Designing an antibody Fv against an acyl carrier protein

The surface this antibody covered was a short helix and the loops around it, a mix of greasy and polar side chains on an acyl carrier protein from Bacillota. Nothing was tested at the bench: every structure and every effect on binding came from a model.

Target sequence: MEKFIKKQLSELLDMDIDNIKNDENLLDYGVNSMIIVQLYVCLQEEYRVHLEDKLDLYRNHISIEDIIREMKEGVKNHD

Starting Fv: VH: EVKLEESGGGLVQPGGSLKLSCAASGFDFSKYFMSWVRQTPDKRLELVAATSQDGSFIYYPDSVKGRFTISRDRAKNTLYLQMSSLKSEDTAMYYCTRIKTIKNPYFAYWGQGTLVTVSA VL: DIVMTQSQKFMSTSVGDRVTVTCKASQNVYNSLAWYQQKPGQSPKGLIYSASTRASGVPDRFIGSGSGTDFTLTISNVQSGDLAEYFCQQTLGVPLTFGAGTKLELK

This is the structural model for those sequences.
């Protein structure tokens, strides 16, 4: 999951994200809500999960760890 | 050239229904988020519906949630807005819109708009 | 939702003047801000994105600045064609939200 998220973020941001720690705030790297929504669309397709109303798009902080945690919660609750 | 062309606006009574259409051309329709933005008579702009490329993410503000339904027909390159239980507050010019890119998600492309008037 | 506030609804100006339109966000939107121009009877047109980058074909007398919560659009050497309504919009959060607009009028 982490590797897939990093690959998608690297493509969406057009940057090398290997130097970004998993706990760093992605908003500081130019991530916006549309990038996050697109990432979640990709994750839903890859992992066959629905995240419907679980996205909190008004946060002051969103990290790779946050996305992984939300995806794992979505996978558990879906099946 | 990106072209968006709205239709289906008109005069409707409160509680009525109306279906708006947006014909899209000049880009690969299936690859873009699409949305409806309305402008009320006092000139305020409001996003009233948005849908991701595959429809797996859909947004409505509380003001229209449960009353409006966005959909698209990828074969016809057409975006729809089904409106029901219409109120006088829904009177506005309705624009079909597309963002520039996900990285720069401002509305770069607008149709001419279609007017919806909700009046007794 | 992120609330965008344009505190002035109307601004009076003259051709050749310099005018500054302000926009405030209810939370940090970083540089994720756009400006739109709307002339009477027309659809909105993108002017500025990423707070300070002009859209294609926009004259260099339109200058966007600011970051975080406080943003400005400065129009130098105002021309009659610039008499329009100007809207800011944050591009960080969904829903993408607009300011209420500022109408630029002749004195």
């Amino acid at each position: 999951m982490e590797k897939f998220i990093k690959k998608q973020l690297s493509e969406l941001l057009d940057m090398d994200i290997d130097n970004i720690k998993n706990d760093e705030n992605l908003l500081d790297y130019g991530v916006n809500s549309m990038i996050i929504v697109q990432l979640y669309v990709c994750l839903q397709e890859e992992y066959r999960v629905h995240l419907e109303d679980k996205l909190d798009l008004y946060r002051n902080h969103i990290s790779i760890e946050d996305i992984i945690r939300e995806m794992k919660e979505g996978v558990k609750n879906h099946d | 050239e990106v072209k968006l062309e709205e239709s289906g606006g008109g005069l409707v009574q409160p509680g009525g229904s109306l279906k708006l259409s947006c014909a899209a051309s000049g880009f690969d329709f299936s690859k873009y988020f699409m949305s409806w933005v309305r402008q009320t008579p006092d000139k305020r702009l409001e996003l009233v519906a948005a849908t991701s490329q595959d429809g797996s993410f859909i947004y409505y503000p509380d003001s229209v949630k449960g009353r409006f339904t966005i959909s698209r027909d990828r074969a016809k390159n057409t975006l729809y807005l089904q409106m029901s239980s219409l109120k006088s507050e829904d009177t506005a010019m309705y624009y079909c819109t597309r963002i520039k890119t996900i990285k720069n998600p401002y509305f770069a492309y607008w149709g001419q708009g279609t007017l919806v008037t909700v009046s007794a | 939702d992120i609330v965008m506030t344009q505190s002035q609804k109307f601004m009076s100006t003259s051709v050749g003047d310099r005018v500054t339109v302000t926009c405030k966000a209810s939370q940090n939107v970083y540089n994720s801000l756009a400006w739109y121009q709307q002339k009477p009877g027309q659809s909105p047109k993108g002017l500025i994105y990423s707070a300070s980058t002009r859209a294609s074909g926009v004259p260099d007398r339109f200058i966007g600045s600011g970051s975080g919560t406080d943003f400005t659009l400065t129009i130098s050497n105002v021309q009659s064609g610039d008499l329009a309504e100007y809207f800011c919009q944050q591009t960080l959060g969904v829903p993408l939200t607009f300011g209420a607009g500022t109408k630029l009028e002749l004195k």

Residues are numbered sequentially along each chain, without an antibody numbering scheme. The target's helix presented Ser33, Met34, Ile35, Val37 and Gln38, flanked by Leu27, Asp28 and Asn32 on one side and Leu57 and Tyr58 nearby. Each step applied a few swaps to the parent, the best design up to that point.

1. Heavy-chain P105A + light-chain G93N changed both CDR3 loops. Pro105 had rested on the target's Asn32 and Met34, while Gly93 only grazed its Ser33 and Leu57. Predicted affinity went down, and the parent stayed. The model could not place this variant reliably, so its contacts were unknown. Proline restricts the backbone, and removing it may have loosened the loop, though either swap could have been responsible.

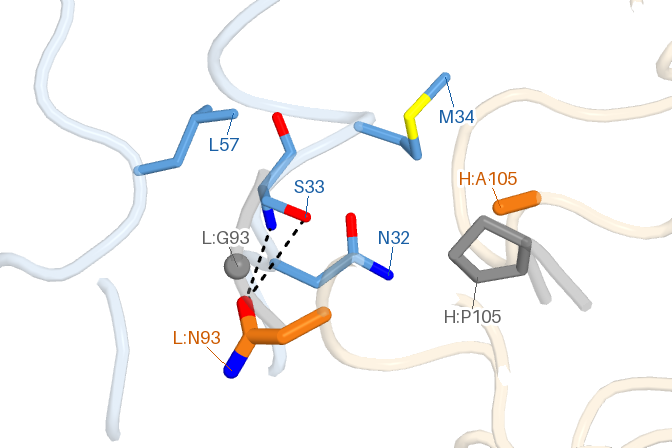
Heavy-chain P105A + light-chain G93N near the target's Asn32, Ser33, Met34 and Leu57, with old side chains gray, new ones orange and target residues blue. These views use one predicted model apiece and draw its polar contacts as dashes; some don't hold up in repeat predictions, and the text doesn't count them.

2. Heavy-chain P105M + light-chain L92V replaced the same proline along with a leucine that touched the target's Asn32 and hydrogen-bonded through its backbone to Ser33. Introduced together, the swaps impaired predicted binding and were dropped. Again no dependable pose emerged. Both smaller and larger replacements for Pro105 had now fared poorly, hinting that its ring mattered, but neither had been tried alone.

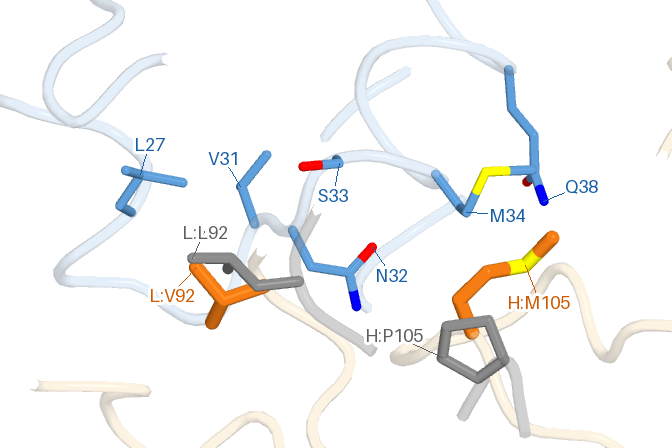
Light-chain L92V + heavy-chain P105M beside the target's Leu27, Asn32, Ser33 and Met34.

3. Heavy-chain F57S + I102S put serines at two hydrophobic positions. Phe57 had covered the target's Val37, and Ile102 had lain against its Met34, Ile35 and Gln38, with a backbone hydrogen bond to Asn32. The mutant's modelled binding was diminished, and it was set aside. Its pose was uncertain, but small polar side chains would plausibly have left that greasy helix face poorly covered.

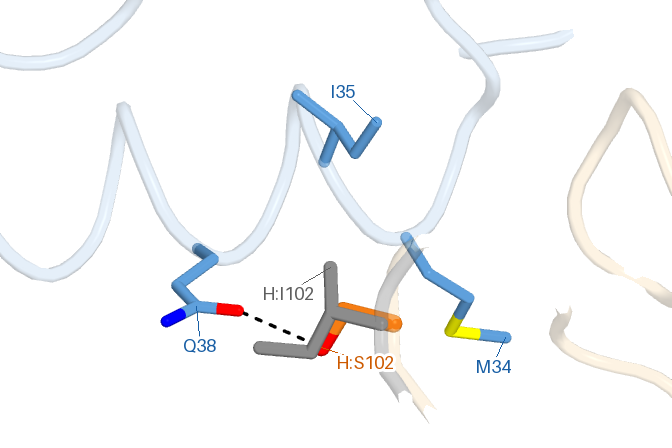
Heavy-chain I102S facing the target's Met34, Ile35 and Gln38.

4. Heavy-chain S52N + I102V shortened that isoleucine and enlarged a serine that had just brushed the target's Val41. The variant showed improved predicted binding and became the parent. Val102 lost touch with Gln38 but kept Met34, Ile35 and the bond to Asn32, while Asn52 made only glancing contacts. Heavy-chain Phe57 now reached the target's Leu57, and light-chain Leu96 its Met34, suggesting that the whole Fv had settled more snugly.

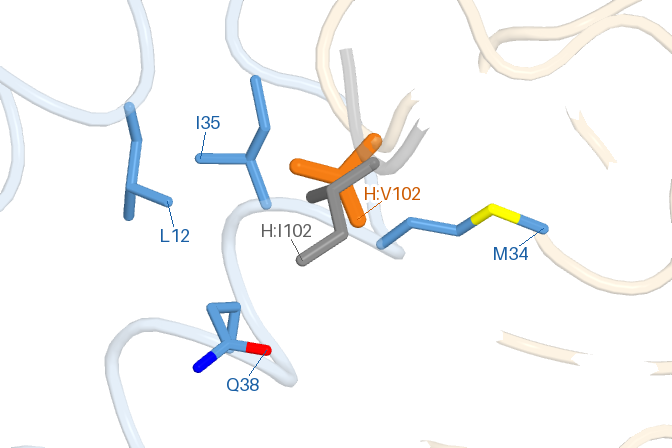
Heavy-chain I102V among the target's Leu12, Met34, Ile35 and Gln38.

5. Heavy-chain S56K + F57I altered neighbors in CDR-H2. Ser56 had skimmed the target's Val41 and Glu52, and Phe57 had spanned its Val37 and Leu57. Computed affinity fell, so the parent was kept. Lys56 leaned on Val41, but Ile57 found no lasting contact, and heavy-chain Phe33 slipped off Val37. Isoleucine, although hydrophobic, probably lacked the ring's reach.

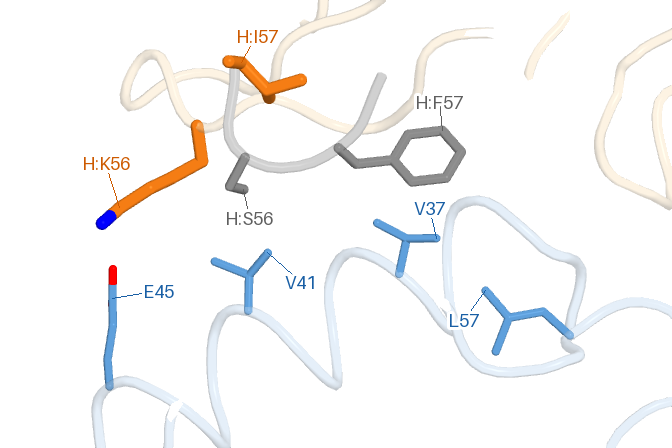
Heavy-chain F57I + S56K opposite the target's Val37, Val41, Glu45 and Leu57.

6. Heavy-chain F57Y + light-chain L92V added a hydroxyl to the ring over the target's Val37 and Leu57 and trimmed the leucine at its Asn32 and Ser33. In this binder, the pair was predicted to impair binding and was discarded. Tyr57 held Val37, met Leu55 and hydrogen-bonded to the target's Asp56. Val92 touched Leu27, but both it and light-chain Val94 lost their backbone bonds to Ser33, a likely cost.

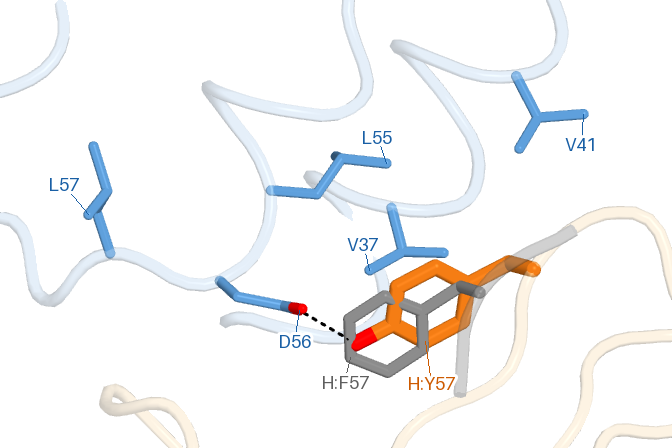
Heavy-chain F57Y with the target's Val37, Leu55, Asp56 and Leu57.

7. Heavy-chain Q53P + F57Y + light-chain G93I revisited the tyrosine in different company. Gln53 had hydrogen-bonded to the target's Gln38, Phe57 had covered Val37 and Leu57, and Gly93 had hardly met Ser33. Modelled binding was enhanced, and this mutant became the parent. Tyr57 kept the ring's contacts, and Ile93 reached the target's Tyr58 and Asn60. Pro53 gave up the bond to Gln38, but heavy-chain Asn52 took it over and also touched Val37. The added packing probably helped, though no single swap could be credited.

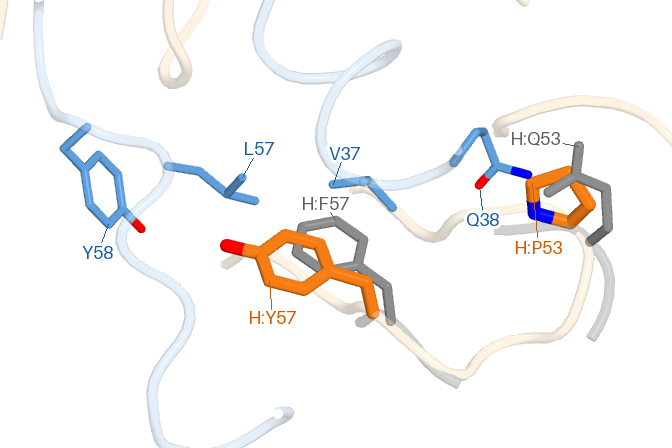
Heavy-chain F57Y + Q53P near the target's Val37, Gln38, Leu57 and Tyr58.

8. Heavy-chain Y59F + light-chain Q27H changed a tyrosine resting on the target's Tyr58 and a glutamine at the fringe of its Asn60. The variant showed essentially unchanged predicted binding, and the parent stayed. Neither new side chain held a stable contact, and light-chain Pro95 also left Tyr58. These outlying contacts apparently contributed little.

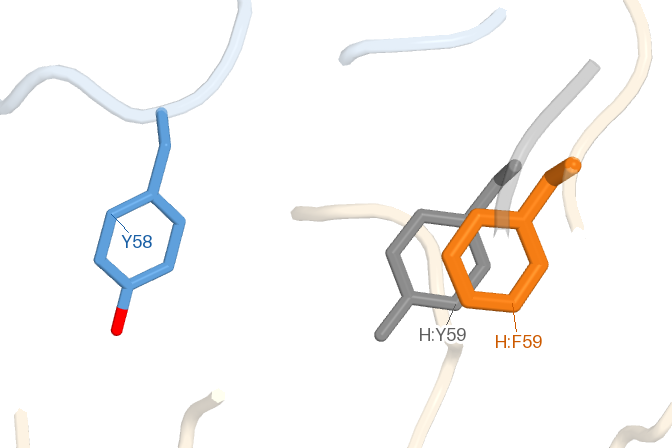
Heavy-chain Y59F next to the target's Tyr58.

9. Heavy-chain P53Q + light-chain P95Y replaced two prolines, the first grazing the target's Gln38 and the second lying against its Tyr58. Predicted affinity stayed about level, and neither swap was kept. Tyr95 maintained the Tyr58 contact. The restored Gln53 bonded to Gln38 again while heavy-chain Asn52 let go, which looked like an even exchange of partners.

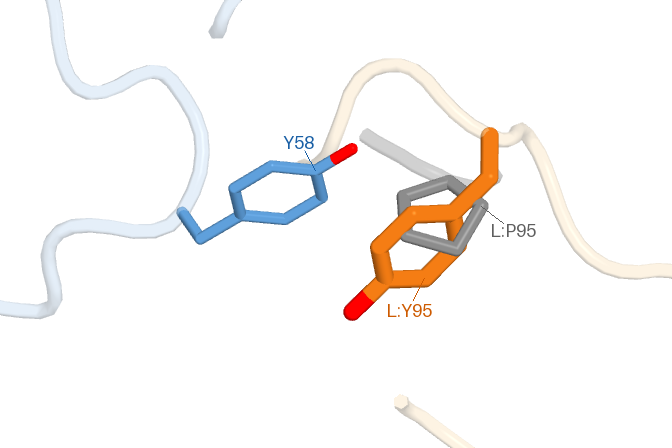
Light-chain P95Y alongside the target's Tyr58.

10. Heavy-chain S56Q + Y59T lengthened the serine near the target's Val41 and Glu52 and removed the ring that touched its Tyr58. Introducing them had no clear effect on computed binding, so the parent remained. Gln56 hydrogen-bonded to the target's Gln44, and Thr59 made no persistent contact. A hydrogen bond at the rim competes with water and may have been worth little.

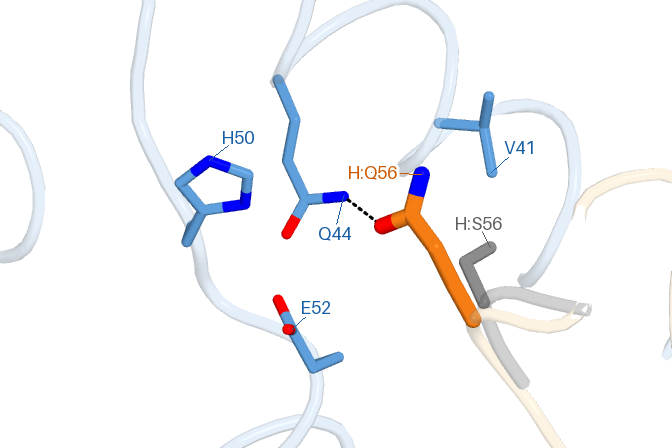
Heavy-chain S56Q near the target's Val41, Gln44 and Glu52.

11. Light-chain Y30F + L92F placed two phenylalanines by the target's Leu27. Tyr30 had touched Leu27 and Asp28 and hydrogen-bonded to the latter, while Leu92 now sat on Leu27 with its backbone bonded to Ser33. This mutant's predicted binding was diminished, and it was dropped. Phe30 shifted toward the target's Tyr29 and Gly30, without a hydroxyl to offer Asp28. Phe92 spread across Leu27, Gly30, Val31 and Asn32, but heavy-chain Phe33 and Asn52 lost Gln38. The extra bulk may have tilted the Fv.

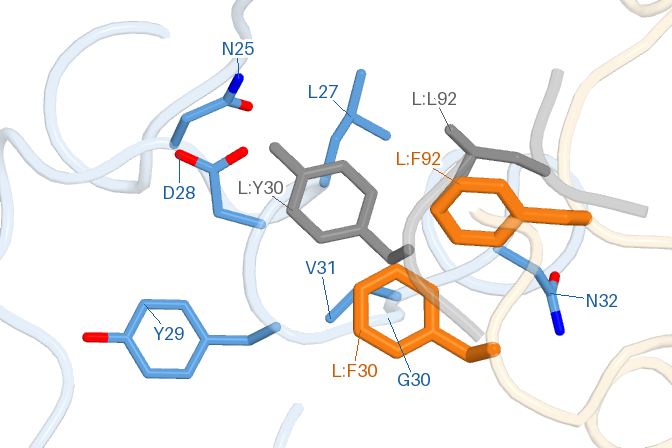
Light-chain L92F + Y30F along the target's Leu27, Asp28, Gly30 and Asn32.

12. Heavy-chain N52T + K103W changed the asparagine engaging the target's Val37 and Gln38 and a lysine lying against its Leu13. The variant showed sharply reduced binding in the model and was discarded. With no trustworthy pose, the cause stayed open. Threonine may have been too short to reach Gln38, or tryptophan too bulky for the space beside Leu13.

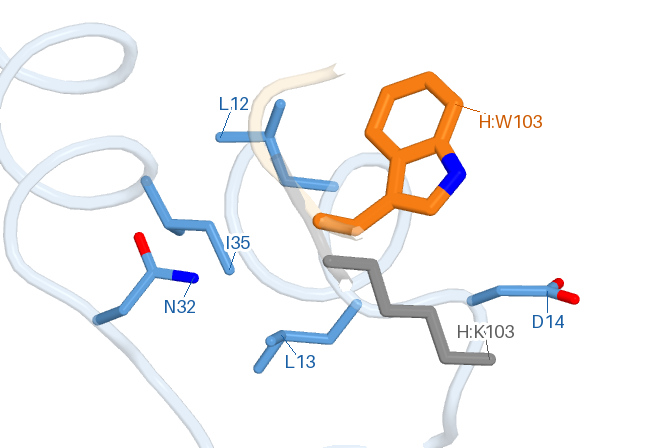
Heavy-chain K103W by the target's Leu12, Leu13, Asp14 and Asn32.

13. Heavy-chain S56T + light-chain I93V were conservative swaps. Ser56 had been at the edge of the target's Val41 and Glu52, and Ile93 on its Tyr58 and Asn60. Expected affinity was roughly flat, and the parent stayed. Thr56 remained marginal, while Val93 kept Tyr58 and traded Asn60 for Leu57. Either branched hydrophobic side chain seemed able to serve there.

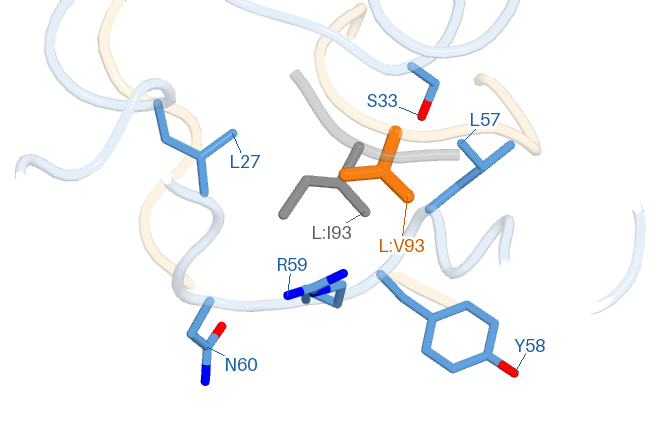
Light-chain I93V against the target's Leu57, Tyr58 and Asn60.

14. Heavy-chain Y57R + I99F + P105L replaced the ring over the target's Val37 and Leu57, an isoleucine just short of its Met34, and the proline on Met34. Together they impaired modelled binding and were not carried forward. Arg57 kept Val37, hydrogen-bonded to the target's Gln44 and formed a salt bridge with its Asp53, but left Leu57. Phe99 and Leu105 both touched Met34. The new contacts perhaps could not repay the loss of the aromatic ring and the proline's stiffness.

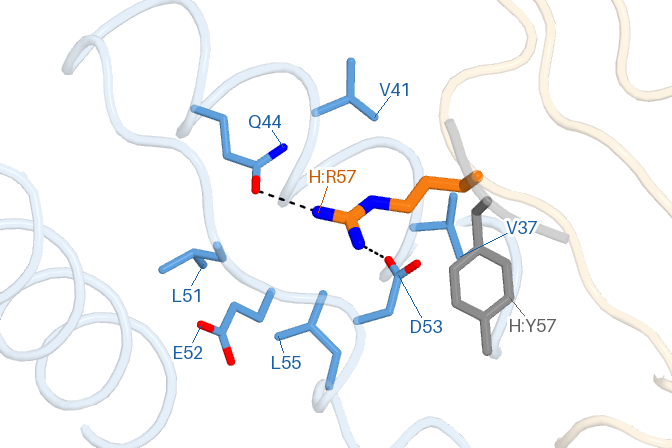
Heavy-chain Y57R amid the target's Val37, Gln44, Asp53 and Leu55.

15. Heavy-chain Y57H + light-chain L92F changed the tyrosine on the target's Val37 and Leu57 and the leucine at its Leu27 and Ser33. Predicted binding was greatly diminished, and the parent was retained. His57 kept Val37 and exchanged Leu57 for Leu55, while Phe92 preserved the leucine's contacts. Such modest shifts did not explain so large a drop, though every variant replacing Leu92 had fallen behind its parent.

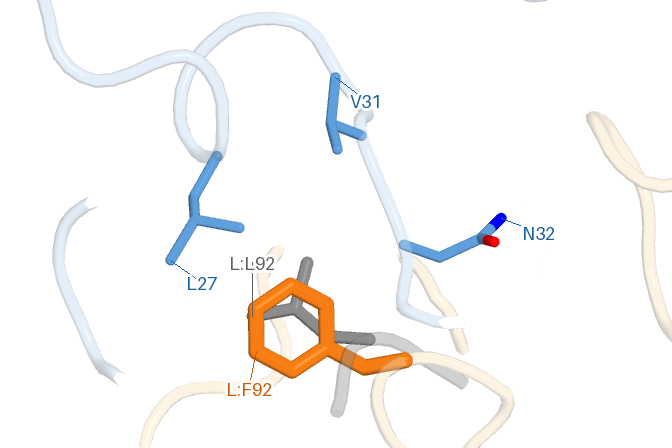
Light-chain L92F beside the target's Leu27, Val31 and Asn32.

16. Light-chain P95N + L96G replaced the proline on the target's Tyr58 and the leucine on its Met34. The variant showed improved predicted binding and became the parent. Asn95 only brushed Tyr58, and Gly96 held no contact. Elsewhere, heavy-chain Pro53 settled on the target's Gln38, heavy-chain Tyr57 added Leu55, and light-chain Val94 moved its packing from Ser33 to Leu57. A less bulky, more flexible CDR-L3 may have let these neighbors fit better.

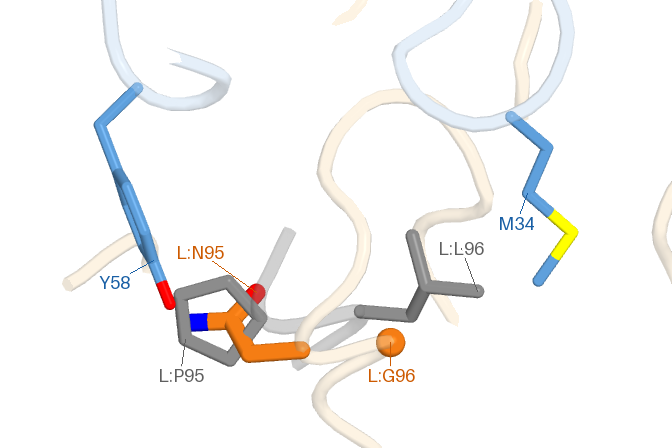
Light-chain P95N + L96G near the target's Met34 and Tyr58.

17. Heavy-chain F33L + V102A + light-chain I93P changed three hydrophobic residues. Phe33 had covered the target's Met34, Val37 and Gln38, Val102 its Met34 and Ile35, and Ile93 its Tyr58. Computed affinity dropped steeply, and the parent stayed. The model gave no reliable placement. Smaller side chains probably uncovered the helix, and proline may also have bent CDR-L3 away from Ser33.

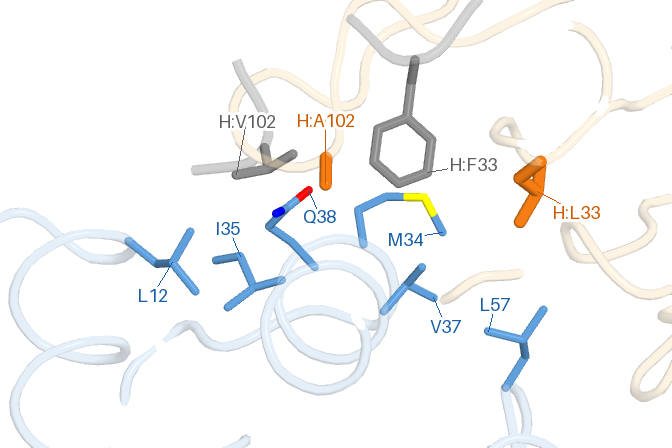
Heavy-chain V102A + F33L over the target's Met34, Ile35, Val37 and Gln38.

The best design was the one from step 16, carrying heavy-chain S52N + Q53P + F57Y + I102V and light-chain G93I + P95N + L96G. It was predicted to bind far better than the starting Fv, and the model was confident in its interface.

Final Fv: VH: EVKLEESGGGLVQPGGSLKLSCAASGFDFSKYFMSWVRQTPDKRLELVAATNPDGSYIYYPDSVKGRFTISRDRAKNTLYLQMSSLKSEDTAMYYCTRIKTVKNPYFAYWGQGTLVTVSA VL: DIVMTQSQKFMSTSVGDRVTVTCKASQNVYNSLAWYQQKPGQSPKGLIYSASTRASGVPDRFIGSGSGTDFTLTISNVQSGDLAEYFCQQTLIVNGTFGAGTKLELK

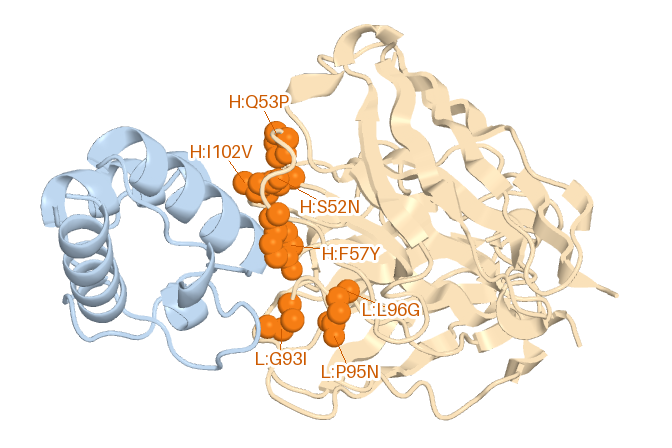
The whole final complex, with the target pale blue, the binder pale orange and the side chains that differ from the start as orange spheres.

The predictions favored hydrophobic cover for the target's Met34, Ile35 and Val37. Heavy-chain Phe33, Ile99, Val102 and Pro105 surrounded Met34, with valine or isoleucine suiting position 102. Heavy-chain position 57 did best with phenylalanine or tyrosine across Val37 and Leu57. On the light chain, a branched hydrophobic residue at 93 met the target's Tyr58, and Tyr30 lay over its Leu27 and Asp28.

Hydrogen bonds framed that patch: the target's Asn32 to the heavy-chain backbone at 102, its Ser33 to the light-chain backbone at 92 and 94, and its Gln38 to a heavy-chain amide side chain at 52 or 53. Heavy-chain positions 56 and 59 tolerated several polar or conservative swaps, and light-chain 95 and 96 did well with asparagine and glycine.

Although the swaps always came in groups, the predictions argued against replacing heavy-chain Pro105 or light-chain Leu92, shrinking heavy-chain 102 below valine, or trading the large ring at heavy-chain 57 for something smaller or charged. They favored a close fit on the central helix over extra polar contacts at its rim.